Designing a minibinder against a Streptosporangiaceae Fur family transcriptional regulator

The target was a Fur family transcriptional regulator from Streptosporangiaceae, possibly a single domain of the protein.

Target sequence: MYADLGEVLPRLGLRRTVPRLLILDILREQATHLSALRLHTLVSSLCETINVSTVYRNVSVMTRRGVLHSIDHAGETLFGLAVAPHHHLICRRCGTLVELPADHLSEAAAAVMACSGFAMDADGQVLSGHCRRCRHA

Starting binder sequence: GREEAREGLKEFAKRFEGFDEKLDKFVEEMMRDLGMSEEEAKEFILDAYEDLNRGNGIDPPTKEDYQNFLLYVQYKIKKKKLENA

Predicted starting complex, target first:
């Protein structure tokens, strides 16, 4: 059940460096997607000598190698752990981002195919709505 | 293993000026701030080498390998302090 995220680095051809391990730990602990700038703020709280350019280069290479993935939200690029295929739900009122397992839309995808013949992408959909807090406003 | 870690630290000391002084400072910090014995602090540093390099040795070490190791020890010490806080 639990996996050492740092083990993914050598499997995908990346050395285990401190910036990469910190980025993984932070994204795991925050359980969300973060901008490179926010990542740098958190990384620097643990290791002050790691500058923003180092964080930017590492999230770029980690994304290219499949360790991370990115989404665009509110005009900025956010990075998260490349976990099992999933979709994103966005609250239009507060901006909360929620991950939805890819198979939670399987019935909807089947209905779309049956009705229109359109094959929905199996993951990566971004769906808008209102989160639990905002749906009562 | 542990033996590769001991040899790795010897290679750093041979190749990189000031390494022994940096090690001494890490040991002193751990003894002062974490209550470790000198032996426990030295084992912690070896554990960090093994963990970072997945039990393997580096042959030969580059300057980047050395700098990464120093940062990793620093990171592990800070993380340990937060666990104890």
């Amino acid at each position: 059940m639990y996996a050492d995220l740092g083990e993914v680095l050598p499997r995908l051809g990346l050395r285990r460096t401190v910036p990469r391990l910190l980025i993984l730990d932070i994204l795991r602990e925050q359980a969300t997607h973060l901008s490179a700038l926010r990542l740098h703020t958190l990384v620097s709280s643990l290791c002050e000598t790691i500058n923003v350019s180092t964080v930017y280069r590492n999230v770029s290479v980690m994304t290219r190698r499949g360790v991370l993935h990115s989404i665009d939200h509110a005009g900025e690029t956010l990075f998260g752990l490349a976990v099992a295929p999933h979709h994103h739900l966005i609250c239009r009122r507060c901006g909360t981002l929620v991950e939805l397992p890819a198979d939670h839309l399987s019935e909807a995808a089947a209905a779309v195919m049956a009705c229109s013949g359109f094959a929905m992408d199996a993951d990566g959909q971004v769906l808008s709505g209102h989160c639990r807090r905002c749906r009562h406003a | 293993g542990r033996e590769e870690a001991r040899e790795g630290l010897k290679e750093f000391a041979k190749r990189f000026e000031g390494f022994d002084e940096k090690l001494d400072k890490f040991v002193e910090e751990m003894m002062r701030d974490l209550g470790m014995s000198e032996e426990e602090a030295k084992e912690f540093i070896l554990d960090a080498y093994e963990d970072l390099n997945r039990g393997n040795g580096i042959d030969p070490p580059t300057k980047e390998d050395y700098q990464n190791f120093l940062l990793y020890v620093q990171y592990k010490i800070k993380k340990k302090k937060l666990e104890n806080a």

All structures and effects on binding described here were predicted by computation, and none is an experimental result.

1. Y75A, in the binder's fourth helix, was predicted to strengthen binding greatly. The starting design could not be placed on the target with any certainty, so the tyrosine had no contacts that could be trusted. With alanine there, the binder took up a defined position, and A75 rested against the target's L22 and L46. These two leucines probably leave room for a methyl group but not for a phenol ring, which would hold the helix away from the surface. The mutant became the best design so far.

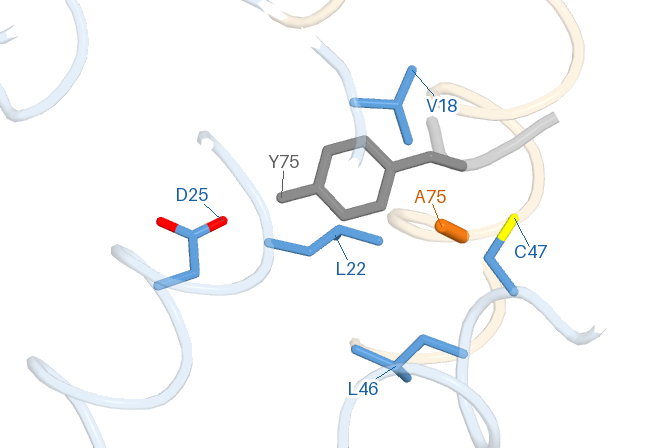
Y75A beside target residues V18, L22, D25, L46 and C47, with the old side chain in gray, the new one in orange and the target's residues in blue. The close-ups each come from a single predicted structure, whose polar contacts are dashed; the text goes by what most predictions agree on, which may be fewer bonds.

2. D51S in the third helix and K78Y in the fourth together had a strongly negative predicted effect. The binder's D51 had made a backbone hydrogen bond with the target's R16. Its K78 had lain against target L46 while hydrogen bonding to the backbone of target S45. The mutant had no dependable placement. Serine removed a negative charge near an arginine, and tyrosine replaced a flexible, amine-tipped chain with a stiff ring. Either could have been responsible, and neither was kept.

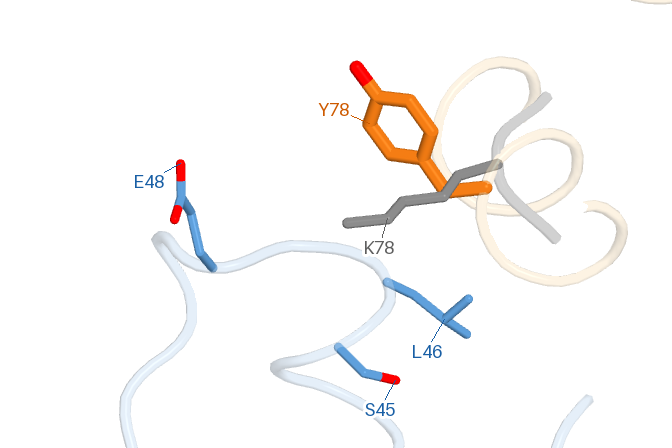
K78Y with target residues S45, L46 and E48.

3. M36F, in a binder loop, left predicted binding essentially unchanged. Neither methionine nor phenylalanine touched the target consistently, so exchanging one hydrophobic side chain for another here seemed to matter little to the interface. The best design so far still carried Y75A alone.

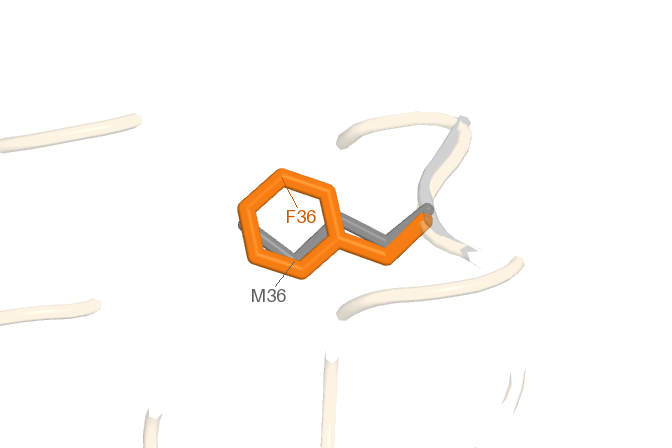
M36F, with no target residue near enough to be drawn.

4. Combining R54W, in the loop after the third helix, with A75F was predicted to weaken binding severely. The binder's R54 had formed salt bridges with the target's D4 and E7. It had also leaned on target R16 and made a backbone hydrogen bond with it, despite their shared positive charge. Tryptophan could not supply the salt bridges, and phenylalanine put a ring back where A75 had fitted against target L22 and L46. As with the original tyrosine at 75, no reliable complex emerged. That parallel suggested crowding at 75, although R54W may have contributed. Both mutations were dropped.

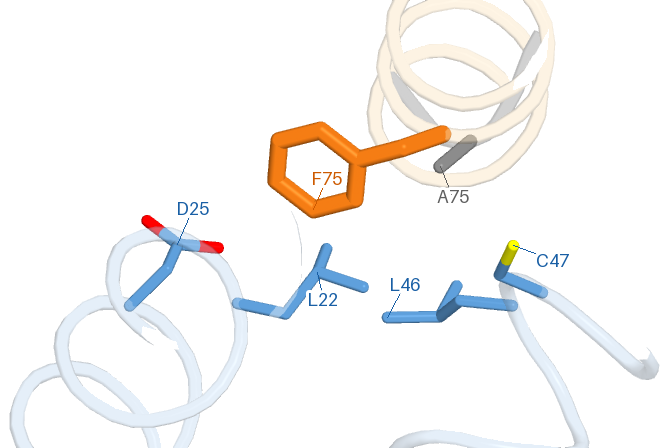
A75F with target residues L22, D25, L46 and C47.

5. For N68Q, in the fourth helix, the predicted effect was positive. Asparagine had touched the target's V18. Glutamine, one methylene longer, kept that contact and added a hydrogen bond to the backbone of the same residue, plausibly because its amide could reach farther. Elsewhere, binder D51 gained a salt bridge with target R16 and binder Y72 lost contact with target L22, so a small shift of the whole interface may have played a part. N68Q joined Y75A in the best design so far.

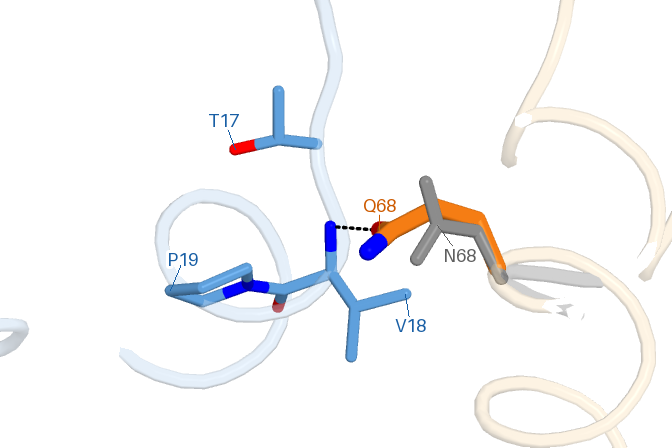
N68Q with target residues T17, V18 and P19.

6. D51F, on its own, was predicted to weaken binding sharply. The binder's aspartate had engaged the target's R16 through both a backbone hydrogen bond and a salt bridge. Phenylalanine made neither, and settled against target G6 and L21 instead. The new nonpolar contacts apparently could not make up for losing the link to R16, which suggested that this position suits a polar, probably acidic, residue. D51 stayed.

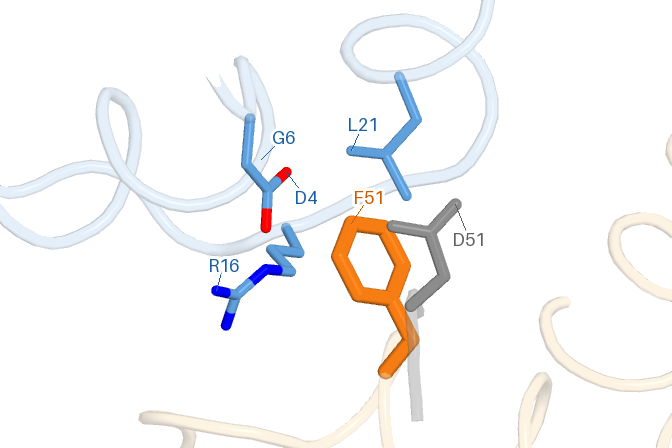
D51F with target residues D4, G6, R16 and L21.

7. The pair N56D and Y72R had a large negative predicted effect. The binder's N56, in the loop after the third helix, had only grazed the target's R15 and R16, while Y72, in the fourth helix, had covered target V18 and L21. The mutant's position on the target was too uncertain to show new contacts. An aspartate beside two arginines looked reasonable electrostatically, so the likelier cause was the exchange of an aromatic ring for a charged group on a hydrophobic patch. The two were not tested separately, and both were discarded.

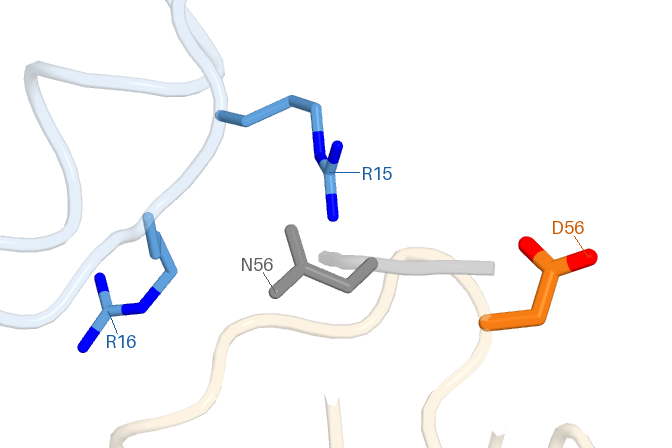
N56D near target residues R15 and R16, with the mutant superimposed on the earlier design's pose.

8. D51E and R54E, made together, were predicted to strengthen binding. Both binder positions kept their backbone hydrogen bonds with the target's R16, but other contacts disappeared. Position 51 lost its salt bridge with R16, and position 54 lost its packing against R16 and its salt bridges with target D4 and E7. Binder K79 also came away from target L46. In return, binder L52 reached target V18, and binder N56 now lay against target R15 and made a backbone hydrogen bond with it. Removing the positive charge beside R16 may have let the loop sit more snugly against the target's arginines, though the benefit could not be assigned to either mutation. Both were carried forward with Y75A and N68Q.

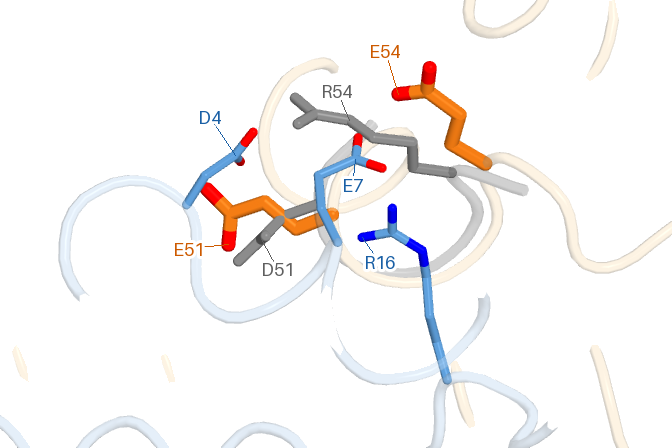
R54E and D51E with target residues D4, E7 and R16.

9. With E83D, near the end of the fourth helix, the predicted effect was neutral. The binder's glutamate had sat close to the target's E29, and the shorter aspartate still put a negative charge beside it, so any repulsion presumably remained. Binder K79 regained its contact with target L46, without an evident benefit. The mutation was not adopted.

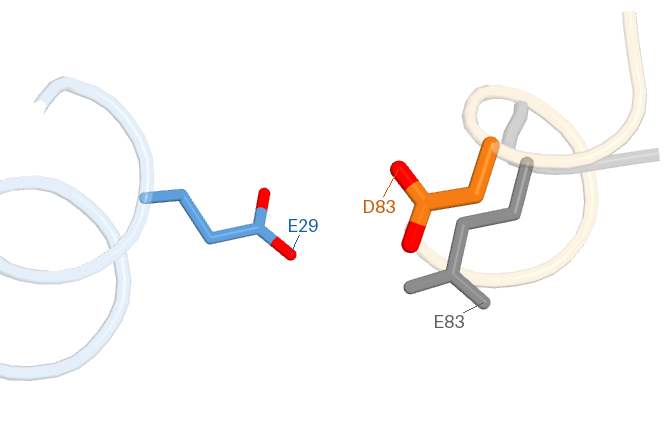
E83D with target residue E29.

10. E54S together with E83K was predicted to make little difference to binding. The binder's K83 turned the pairing of like charges with the target's E29 into a salt bridge, and K79 again touched target L46. At the other end of the interface, however, binder S54 only brushed target R16, where glutamate had made a backbone hydrogen bond, and binder N56 lost both its hydrogen bond and its packing with target R15. A gain on the helix may have cancelled a loss in the loop, or both may have been small. The best design so far kept E54 and E83.

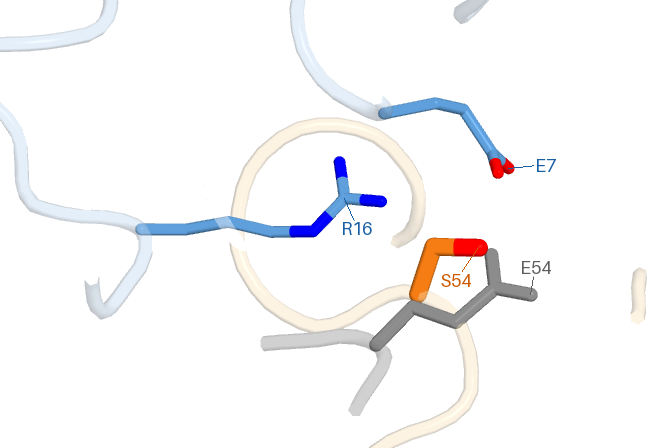
E54S with target residues E7 and R16.

11. L52V, in the third helix, was predicted neither to strengthen nor to weaken binding appreciably. Leucine had spanned the target's T17, V18 and L21, whereas the shorter valine reached only L21. Binder Q68 picked up target T17 and binder K79 touched target L46, while binder L71 lost target C47. The interface seemed able to redistribute its contacts around a smaller hydrophobic side chain. With nothing gained, L52 was retained.

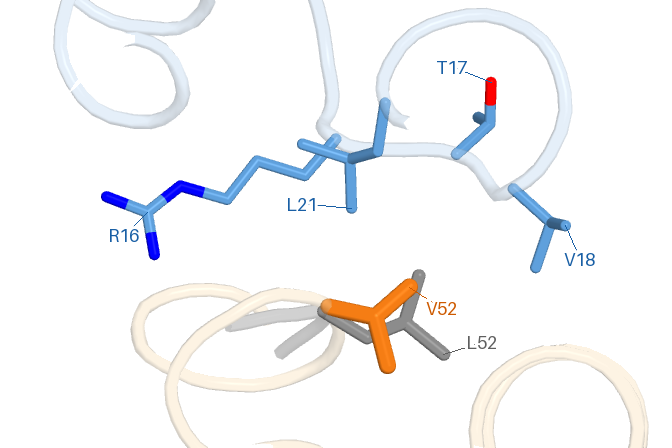
L52V with target residues R16, T17, V18 and L21.

12. The loop mutation I58E had a negligible predicted effect. The binder's isoleucine had made only glancing contact with the target's R15, and glutamate found no lasting partner, not even that arginine. Binder L52 lost its contact with target V18, and binder N56 no longer rested on target R15. Position 58 appeared to be peripheral, and those two contacts individually dispensable. The mutation was set aside.

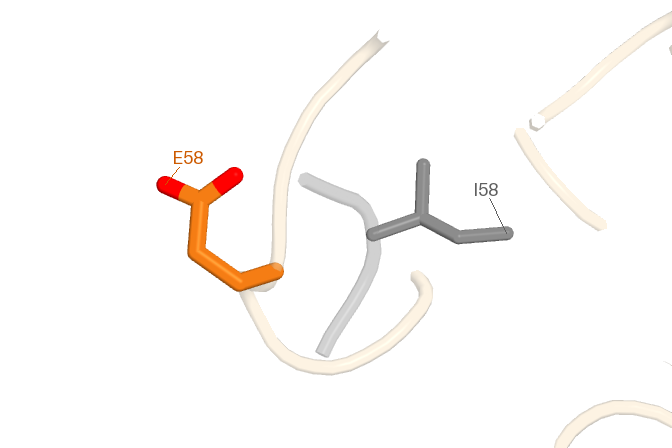
I58E, with the old binder superimposed on the new pose and no target residue close enough to be drawn.

13. F19H in the second helix, paired with K63E in the fourth, had a positive predicted effect. Neither binder position had a persistent contact with the target before or after. The only gain was binder K79 touching target L46, which had also appeared in three mutants that brought no improvement, so the contacts did not explain the result. An indirect effect through the binder's fold or its more negative overall charge was possible. Both mutations entered the best design so far.

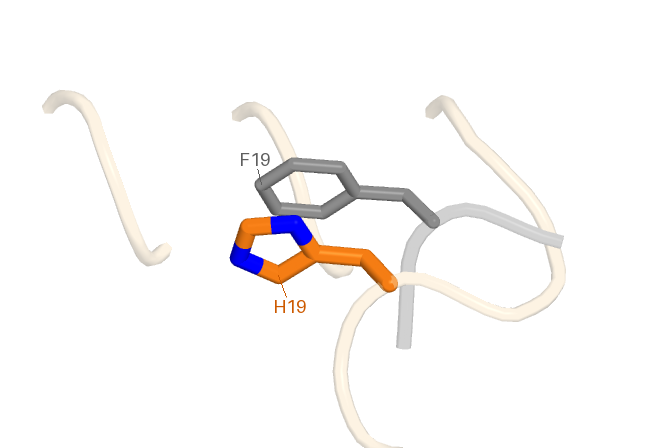
F19H, with no target residue within drawing range.

14. Y72M and K79M, both in the fourth helix, were together predicted to weaken binding drastically. The binder's Y72 had lain across the target's V18 and L21. Its K79 had run along target D25, E29 and L46 and formed salt bridges with both acidic residues, even with the positive charge of target R28 nearby. The mutant could not be positioned reliably. Methionine can mimic the nonpolar stem of lysine but not its charge, and it lacks the broad, flat face of tyrosine. Either loss could have mattered, and the original residues were kept.

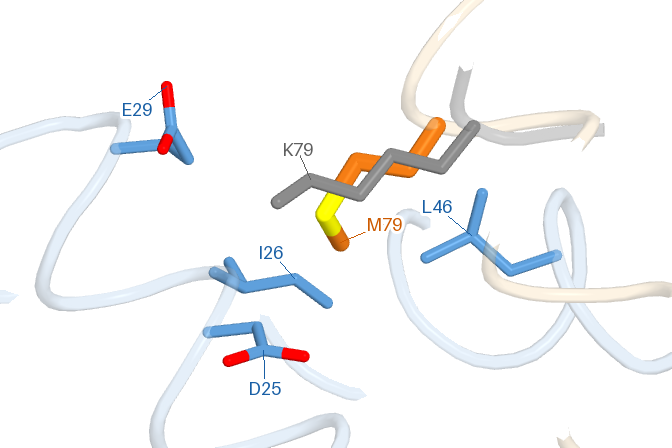
K79M with target residues D25, I26, E29 and L46.

15. For N53F in the third helix with K76Q in the fourth, the predicted effect was negative. Binder position 53 made no regular contact with the target as either residue. Q76 formed a hydrogen bond with the target's D25, where lysine had had no consistent partner, but binder K79 lost its salt bridge with target E29. Trading that bridge for a hydrogen bond, with one less positive charge near the acidic patch, may have been a poor exchange. An indirect cost from F53 could not be excluded. Neither mutation was taken forward.

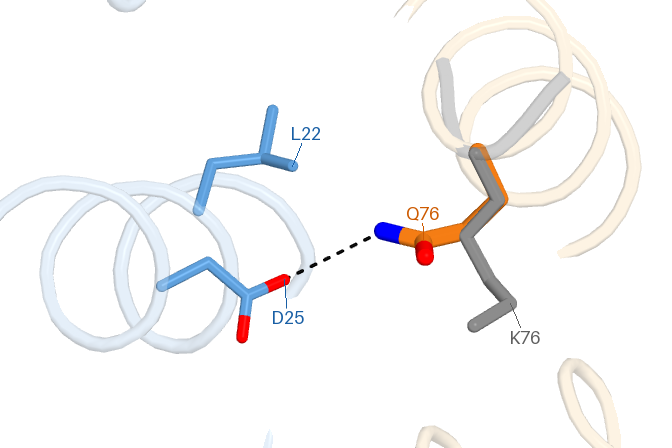
K76Q with target residues L22 and D25.

16. E54D combined with K79P was predicted to weaken binding by a wide margin. The binder's E54 had made a backbone hydrogen bond with the target's R16, and K79 had bridged target D25 and E29 while touching target L46. No trustworthy arrangement of the complex remained. Aspartate kept the charge at 54 on a shorter side chain, whereas proline removed the charge at 79 and, lacking a backbone NH, probably disrupted the helix. K79P was therefore the stronger suspect, though it was not tested alone. Both mutations were rejected.

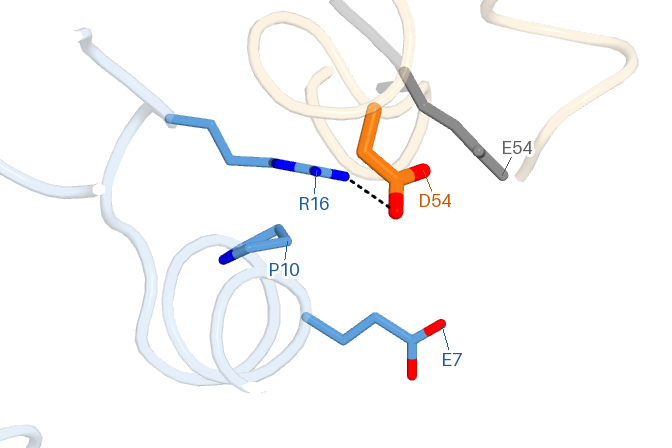
E54D with target residues E7, P10 and R16.

The best design overall was mutant 13, which carried F19H, D51E, R54E, K63E, N68Q and Y75A. It had a confidently modelled interface and was predicted to bind far more strongly than the starting design.

Final binder sequence: GREEAREGLKEFAKRFEGHDEKLDKFVEEMMRDLGMSEEEAKEFILDAYEELNEGNGIDPPTEEDYQQFLLYVQAKIKKKKLENA

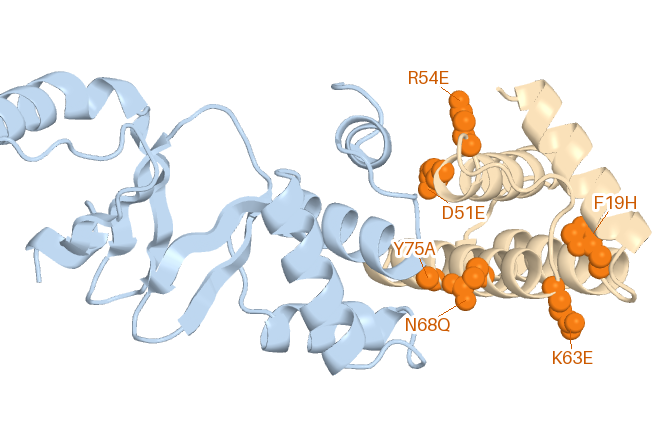
The whole final complex, with the target in pale blue, the binder in pale orange and the side chains that differ from the start as orange spheres.

The predictions favored a binder that fitted closely over the target's hydrophobic patch. The clearest preference was for a small side chain at binder position 75, facing target L22 and L46, since neither design with an aromatic ring there gave a reliable complex. Around it, binder L52 and Y72 covered target V18 and L21, and binder L71 met target C47. Valine was tolerated at 52, while both replacements of Y72, each made with a second mutation, fared badly. Glutamine was preferred to asparagine at 68, beside target V18, although its hydrogen bond did not persist in the final model.

At the target's R15 and R16, the predictions favored polar binder residues that supported backbone hydrogen bonds: E51, E54 and N56. These bonds outlasted the salt bridges made by the earlier D51 and R54, and phenylalanine at 51 was strongly disfavored. At the opposite end, the best models kept two binder lysines, with K78 reaching the backbone of target S45 and K79 pairing with target D25 and E29. The evidence for both came from double mutants. Binder position 83 accepted either charge, and the benefit of H19 with E63 remained unexplained. On these predictions, the changes to avoid were bulk at 75, a hydrophobic ring at 51 and, less certainly, loss of the tyrosine at 72, loss of either lysine at 78 and 79, or a proline in the contacting helix.